Designing a minibinder against inactive tyrosine-protein kinase 7

The target was inactive tyrosine-protein kinase 7 from spiders of the group Araneoidea, and the sequence used may represent just one domain of it.

Target sequence: MKYLVAIFCLILLVKADQDSLFFSPQPEDVTAMEGFPAELKCGASEKENVTIYWTLDGQRVENDTRRYMGGSNLLISRVSLLYDIGEFKCVATNVTSGRSIVSRGAQINILCE

The site consisted mostly of loops and mixed hydrophobic side chains with acidic ones. The binder set against it had 85 residues.

Starting design: NSSSEHANPEERERDRELQEILKEILRILRAYRAANAGKDPEADRVIDEALEVIVEALRIGGGEDFDKMVERVLELLAELFALLQ

Co-folded model of the target and the binder:
């Protein structure tokens, strides 16, 4: 009787340590016009207990009216040569285990008129 | 000073190489500016001007105005290095 409860608790703990977090999709390069919208797509394999944020050249992208999260995706209302050149990555963290994974890099190929 | 509006293949390749260098300088200056904001207002001003010139150079992409802007960026970088000594 007591061994079954202990085994069940161990199974739950082992399952928490065996998360299979990966990106689906990984972000890919996009092409966008300066001053026009762009979207970088990223998704985690698990939606529960996972938080996602974006980085640009290793610096966290903060939500504002120009660059913000839409679900797990990064939405840019107006692409900027000054602020949007560089390597974007998404970071997914399992809040239960504390493990983090980092995506491949993606760039915005910014076109000018 | 060249007045040609049409770049030959060598000039186009040089312009592309300079554009990539300008992008790397922009990323470095943007990172430095953010990490050191307010520590040296004169350095902040010089960096902000350099970033502005770089953005405009990237919009133009080539030609005489582009070349002048690249020279201006180099001048601003020299000024910045002098301030940081």
């Amino acid at each position: 009787m007591k061994y079954l409860v202990a085994i069940f608790c161990l199974i739950l703990l082992v399952k928490a340590d065996q998360d299979s977090l990966f990106f689906s999709p990984q972000p890919e390069d996009v092409t966008a016009m300066e001053g026009f919208p762009a979207e970088l797509k990223c998704g985690a394999s698990e939606k529960e207990n996972v938080t996602i944020y974006w980085t640009l050249d290793g610096q966290r992208v903060e939500n504002d009216t120009r660059r913000y999260m839409g679900g797990s995706n990064l939405l840019i209302s107006r692409v900027s040569l000054l602020y949007d050149i560089g390597e974007f990555k998404c970071v997914a963290t399992n809040v239960t285990s504390g493990r983090s994974i980092v995506s491949r890099g993606a760039q915005i190929n910014i076109l000018c008129e | 000073n060249s007045s040609s509006e049409h770049a030959n293949p060598e000039e186009r390749e040089r312009d592309r190489e300079l554009q990539e260098i300008l992008k790397e300088i922009l990323r470095i200056l943007r990172a430095y500016r953010a990490a050191n904001a307010g520590k040296d207002p004169e350095a902040d001003r010089v960096i902000d001007e350099a970033l502005e010139v770089i953005v405009e150079a990237l919009r133009i992409g080539g030609g005489e105005d582009f070349d002048k802007m690249v020279e201006r960026v180099l001048e601003l970088l020299a000024e910045l290095f002098a301030l940081l000594q």

Two binder helices faced the site. On helix 1, Lys23 lay against target Ile85 and Leu26 against target Leu82, while Arg27 and Arg30 formed salt bridges with target Asp57. On helix 2, Leu51 touched target Leu82, Val55 touched target Leu81 and Leu82, and Arg59 formed a salt bridge with target Glu34.

All structures and binding changes described here came from a computational model assessing predicted interfaces, and none was measured. Each trial mutated the working design, meaning the best binder so far, and was compared with it.

1. L51W/L58F enlarged two leucines on binder helix 2. Leu51 had rested on target Leu82, and Leu58 had only grazed target Ile85 and Cys112. The variant was predicted to bind less avidly than the working design and was set aside. It could not be placed on the target with confidence. The rings may have crowded the interface, though neither mutation could be blamed individually.

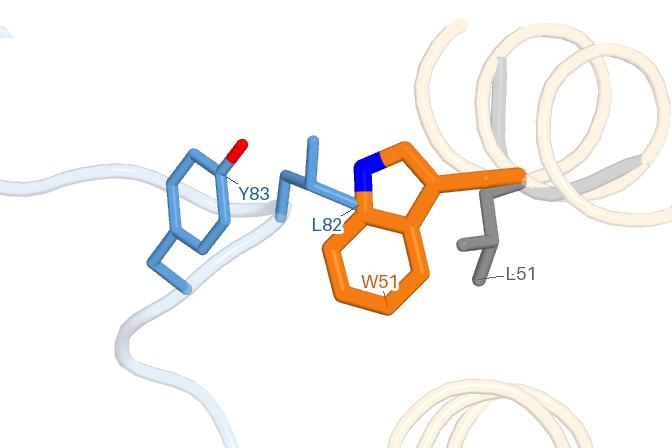
L51W beside target Leu82 and Tyr83, with the old side chain gray, the new one orange and target residues blue. Each close-up shows one of several predicted models, with close polar atoms joined by dashes; the text follows the consensus of the predictions, so the two can differ.

2. K23N/R30K changed two basic residues on binder helix 1. Lys23 had leaned on target Ile85, while Arg30 had paired with target Asp57 and hydrogen-bonded to the backbone of target Leu82, Tyr83 and Ile85. For this variant, the predicted affinity declined, and no reliable complex emerged. Lysine keeps the charge but lacks arginine's broad array of hydrogen-bond donors, which may have mattered, as may the shortening at position 23.

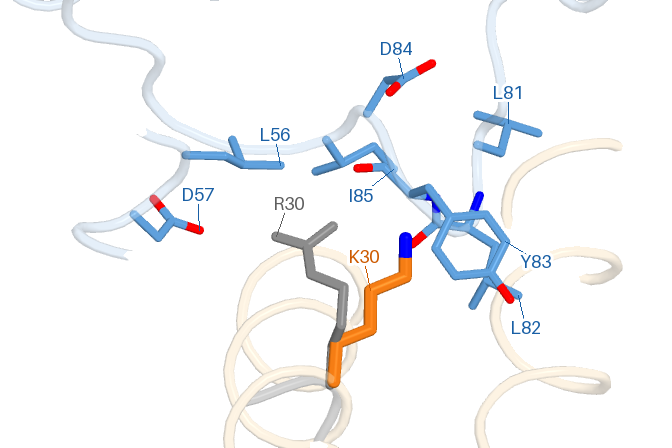
R30K with target Asp57, Leu82, Tyr83 and Ile85.

3. L58S/R59K altered neighbours on binder helix 2. Leu58 had brushed target Ile85 and Cys112, and Arg59 had lain along target Leu81 and Cys112 while pairing with target Glu34. Computed affinity relative to the working design fell. The binding geometry was uncertain, but a lost hydrophobic side chain and a shorter reach toward the glutamate were both plausible causes.

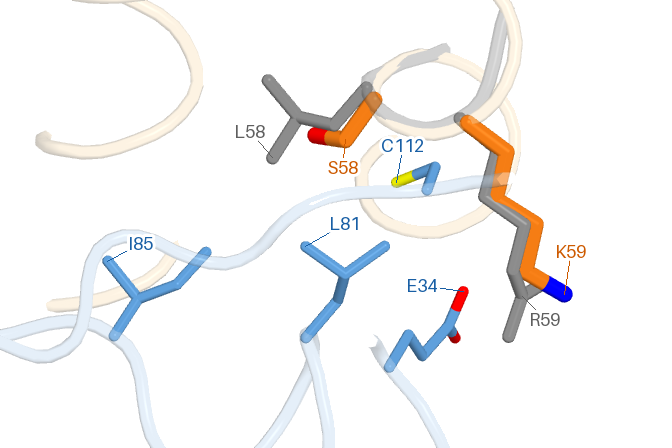
L58S/R59K with target Glu34, Leu81, Ile85 and Cys112.

4. S2R replaced a serine in the binder's N-terminal loop that had made no lasting contact with the target. Introduced into the binder, it gave an improved predicted affinity and was carried forward. Arg2 made no steady contact either, so the contacts did not explain the gain.

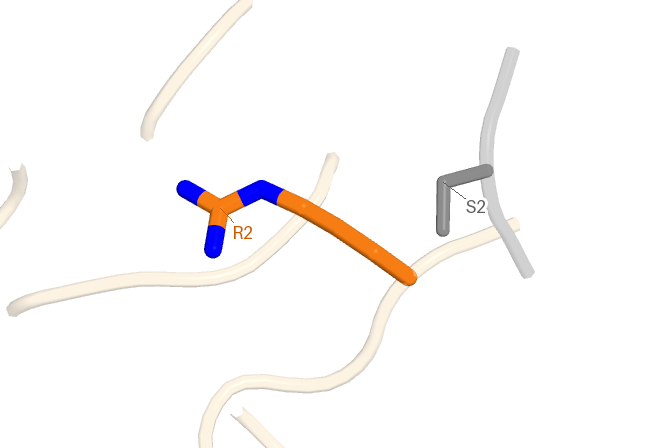
S2R, with no target residue near enough to be drawn.

5. V55I added a carbon to binder Val55, which had sat against target Leu81 and Leu82. According to the model, the mutation likely diminished binding greatly. No dependable bound arrangement was found. Since both side chains are hydrophobic and beta-branched, the result suggested a snug fit with little spare room.

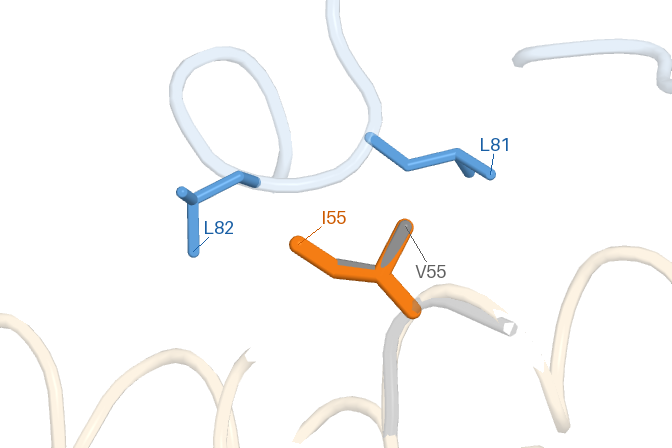
V55I beside target Leu81 and Leu82.

6. L58R put a positive charge in place of binder Leu58, which had made only light contact with the target. The variant was expected to bind far less avidly than the working design, and its placement was unresolved. The hydrophobic surface around target Leu81 and Ile85 probably offered a charged group little in exchange for the water it would shed.

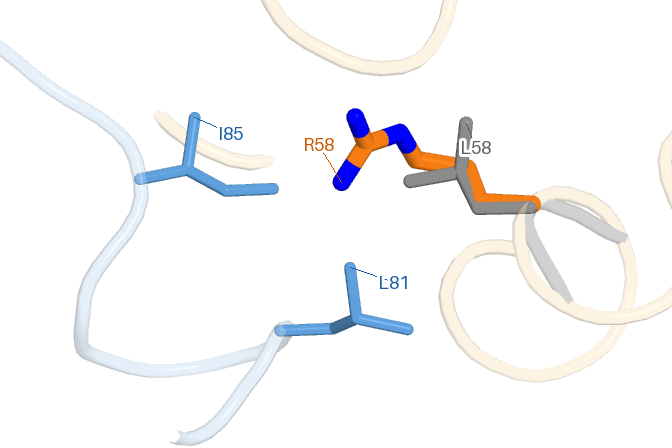
L58R beside target Leu81 and Ile85.

7. R27M/L51K removed a charge from binder helix 1 and added one to helix 2. Arg27 had paired with target Asp57 and covered target Ile85 and Gly86, and Leu51 had touched target Leu82. The modelled affinity declined steeply, leaving no trustworthy complex to inspect. Either the loss of a salt bridge or a charge beside a hydrophobic residue could have been responsible.

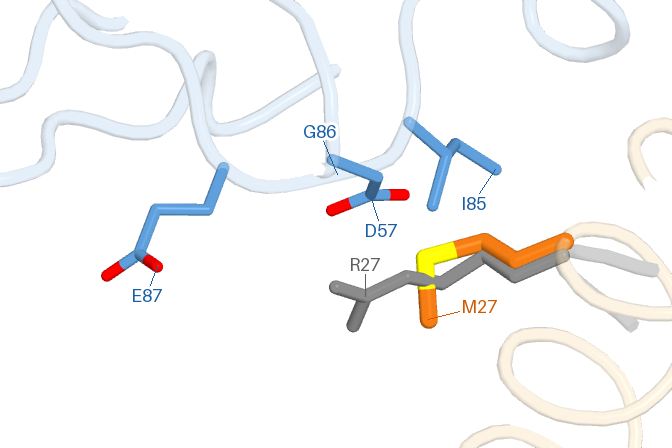
R27M with target Asp57, Ile85, Gly86 and Glu87.

8. S4N/I28G changed Ser4 in the binder's N-terminal loop and Ile28 in helix 1, neither of which had steadily touched the target. Predicted affinity relative to the working design rose sharply, and both mutations were kept alongside S2R. Asn4 and Gly28 also lacked steady contacts, and glycine usually destabilizes a helix, so the gain had no evident explanation and could not be assigned to either mutation.

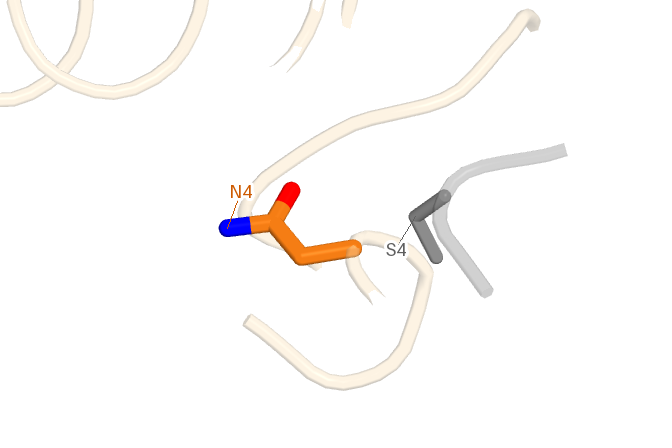
S4N, with no target residue close enough to appear.

9. R30M/R59H replaced two binder arginines. Arg30 had engaged target Asp57 and the backbone of target Leu82 and Ile85, and Arg59 had paired with target Glu34. Together the mutations gave a computed affinity that was severely compromised. No convincing complex was obtained. Methionine is uncharged and histidine mostly so, and both salt bridges were presumably lost.

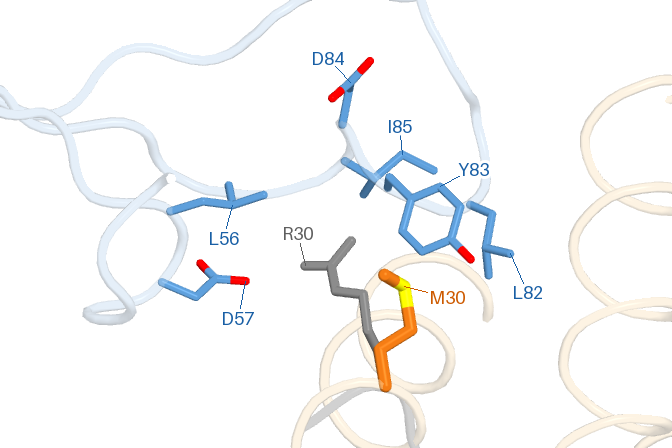
R30M with target Asp57, Leu82, Tyr83 and Ile85.

10. R2H/R30N changed binder Arg2, which by then grazed target Glu113, and binder Arg30, the partner of target Asp57 and the nearby backbone. By the model's account, the pair likely weakened binding a great deal. The new contacts could not be established, but asparagine, short and neutral, seemed ill suited to linking an acid and a stretch of backbone. A contribution from R2H could not be excluded.

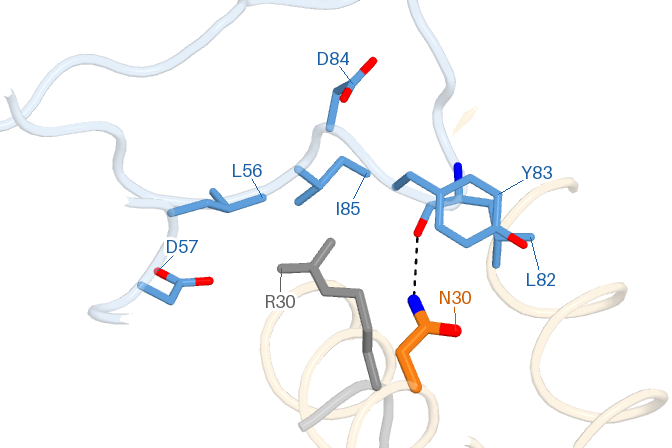
R30N with target Asp57, Leu82, Tyr83 and Ile85.

11. L51F/R59Y placed aromatic rings on binder helix 2, where Leu51 had met target Leu82 and Arg59 had paired with target Glu34. The variant was predicted to bind much less avidly than the working design and had no well-defined position on the target. Tyrosine cannot form the salt bridge, and phenylalanine may have fitted poorly where leucine had been.

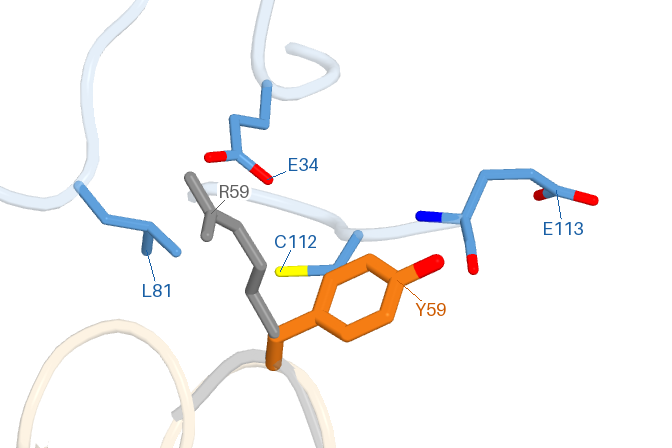
R59Y with target Glu34, Leu81, Cys112 and Glu113.

12. L51D substituted a short acid for binder Leu51, which had packed against target Leu82. The computed affinity dropped markedly, and the binder could not be reliably positioned. This single mutation suggested that position 51 needed a nonpolar side chain, since a carboxylate would give up the packing and be costly to bury.

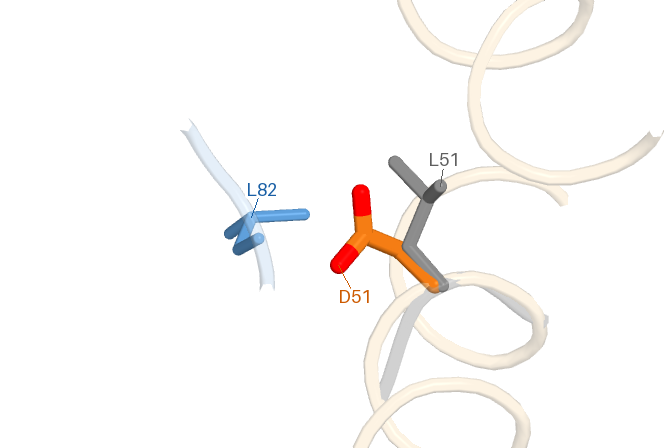
L51D beside target Leu82.

13. R2L/L58Y changed two lightly engaged binder residues. Arg2 had skimmed target Glu113, and Leu58 had skimmed target Ile85 and Cys112. Predicted affinity stayed about level with that of the working design, and the pair was not adopted. Leu2 had no steady contact, while Tyr58 packed against target Leu81 and Cys112 and hydrogen-bonded to the backbone of target Ile110. Binder Leu26 also gained contact with target Ile85, and binder Arg59 with target Cys112. Position 58 apparently had room for a ring, but the added contacts either brought little or were offset by the loss of Arg2.

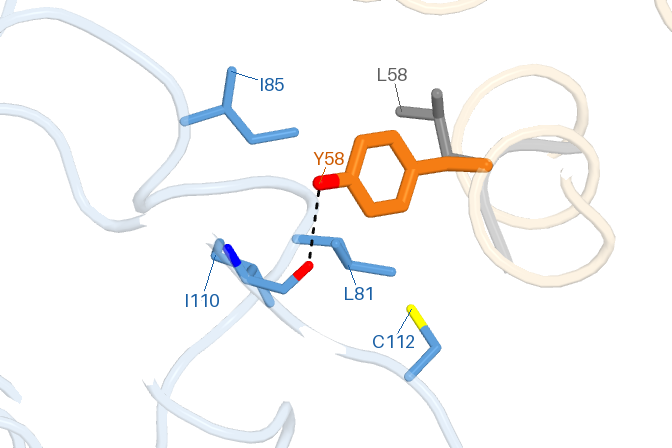
L58Y with target Leu81, Ile85, Ile110 and Cys112.

14. K23R/R59Q altered binder Lys23, which had rested on target Ile85, and binder Arg59, the partner of target Glu34. Introduced together, they left the modelled affinity heavily compromised. No clear binding mode was found. Neutral glutamine's inability to form a salt bridge was a likely reason, although the effect of K23R was not separated from it.

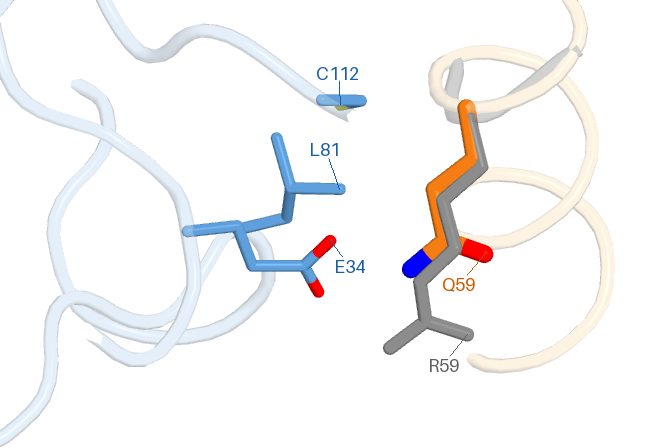
R59Q with target Glu34, Leu81 and Cys112.

15. L26T shortened binder Leu26, which had pressed on target Leu82 from helix 1. The model indicated that this likely diminished binding substantially, and it gave no dependable complex. Threonine is smaller, more polar and less favorable in a helix, so it probably covered the target leucine poorly.

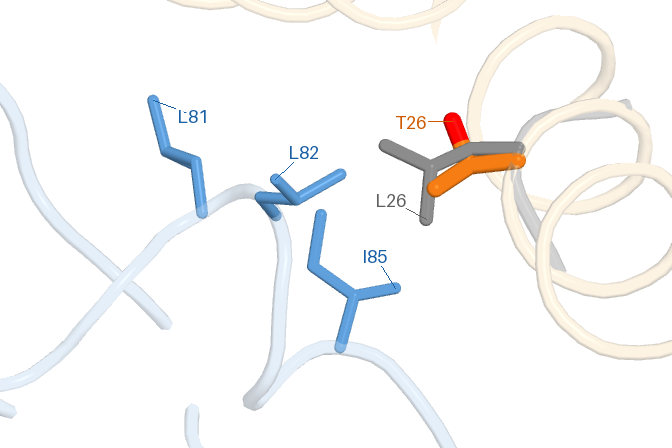
L26T with target Leu81, Leu82 and Ile85.

16. R59K exchanged one basic residue for another, this time as a single mutation. Binder Arg59 had packed against target Glu34 and formed a salt bridge with it. The variant was expected to bind far less avidly than the working design. Lys59 lay against target Leu81 and Cys112 and made no bridge to the glutamate. Positive charge alone seemed insufficient, and arginine's reach and forked tip were probably what suited this position.

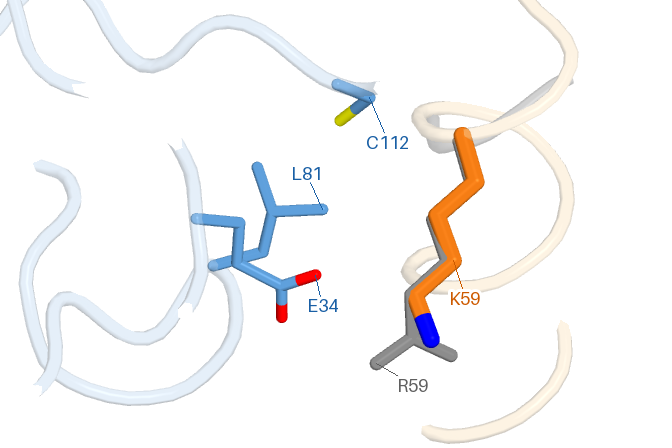
R59K with target Glu34, Leu81 and Cys112.

17. H6N/D40N put asparagine at two binder loop positions, where His6 and Asp40 had made no persistent target contact. For this variant, the predicted affinity improved, and both mutations joined the working design. Neither asparagine made a steady contact. Removing a negative charge might have helped near an acidic site, but that was conjecture, and the mutations were not tried separately.

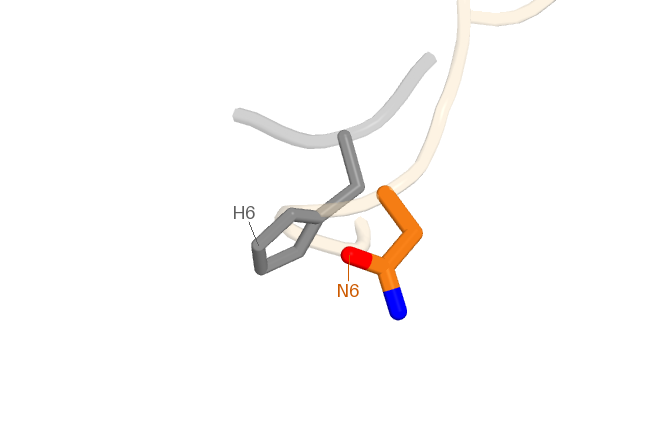
H6N, with no target residue within drawing range.

18. S3A/L18N changed Ser3 in the binder's N-terminal loop and Leu18 in helix 1, both without steady target contacts. Computed affinity relative to the working design fell. The new residues also stayed off the target, so the contacts offered no explanation. Asparagine may have weakened the helix or its packing within the binder.

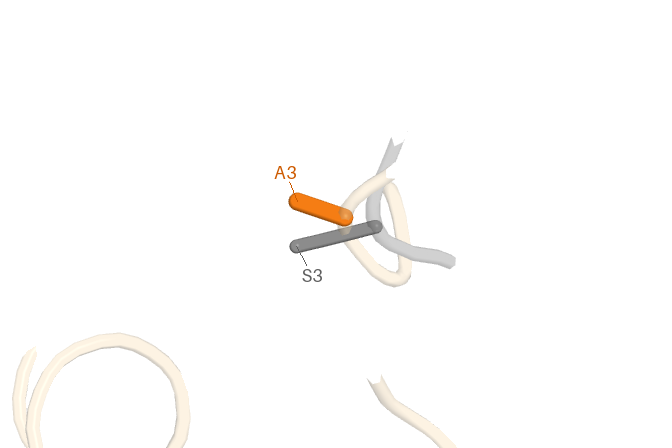
S3A, with no target residue near enough to be shown.

19. L26F/R30K altered successive turns of binder helix 1. Leu26 had touched target Leu82, and Arg30 had linked target Asp57 to the backbone of target Leu82 and Ile85. The pair gave a predicted affinity that was greatly compromised, with no reliable placement on the target. Crowding by the ring, lysine's poorer hydrogen bonding, or both could have accounted for it.

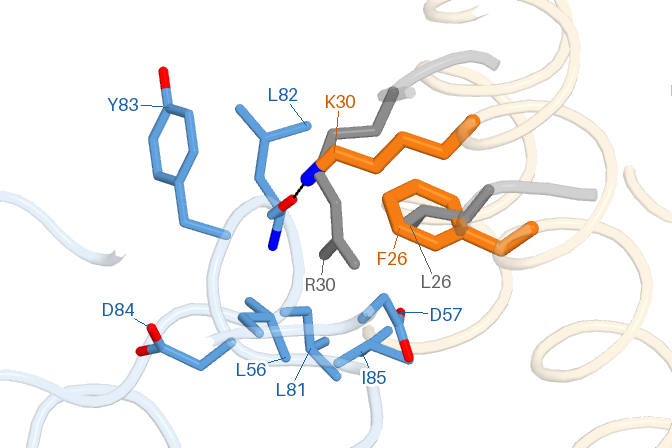
L26F/R30K with target Asp57, Leu81, Leu82 and Ile85.

The best design overall came from trial 17 and carried S2R/S4N/H6N/I28G/D40N. It was predicted to bind far better than the starting design, and its interface was modelled with confidence.

Final design: NRSNENANPEERERDRELQEILKEILRGLRAYRAANAGKNPEADRVIDEALEVIVEALRIGGGEDFDKMVERVLELLAELFALLQ

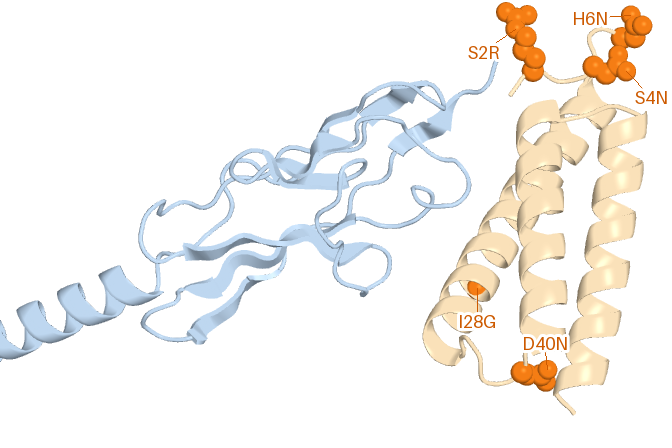
The whole final complex, with the target pale blue, the binder pale orange and the side chains that differ from the start as orange spheres.

All the retained mutations lay outside the main interface, and the contacts did not explain their benefit. At the interface itself, the predictions favored keeping the original aliphatic cluster of binder Leu26, Leu51 and Val55 around target Leu82, with binder Val55 and Leu58 against target Leu81 and binder Lys23 against target Ile85.

Around that cluster they favored arginines, with binder Arg59 pairing with target Glu34, binder Arg27 and Arg30 pairing with target Asp57, and Arg30 also hydrogen-bonding to the target backbone. The evidence was most direct for Arg59, since positions 23, 27 and 30 were changed only alongside other mutations.

The predictions disfavored threonine at binder position 26, a charge at 51 or arginine at 58, even the small enlargement to isoleucine at 55, and even lysine at 59. Aromatic rings at 26 or 51 appeared only in double mutants that fared worse, whereas tyrosine at 58 seemed tolerated. As modelled, this target preferred closely fitted aliphatic side chains over its leucines, flanked by arginines able to reach its acids.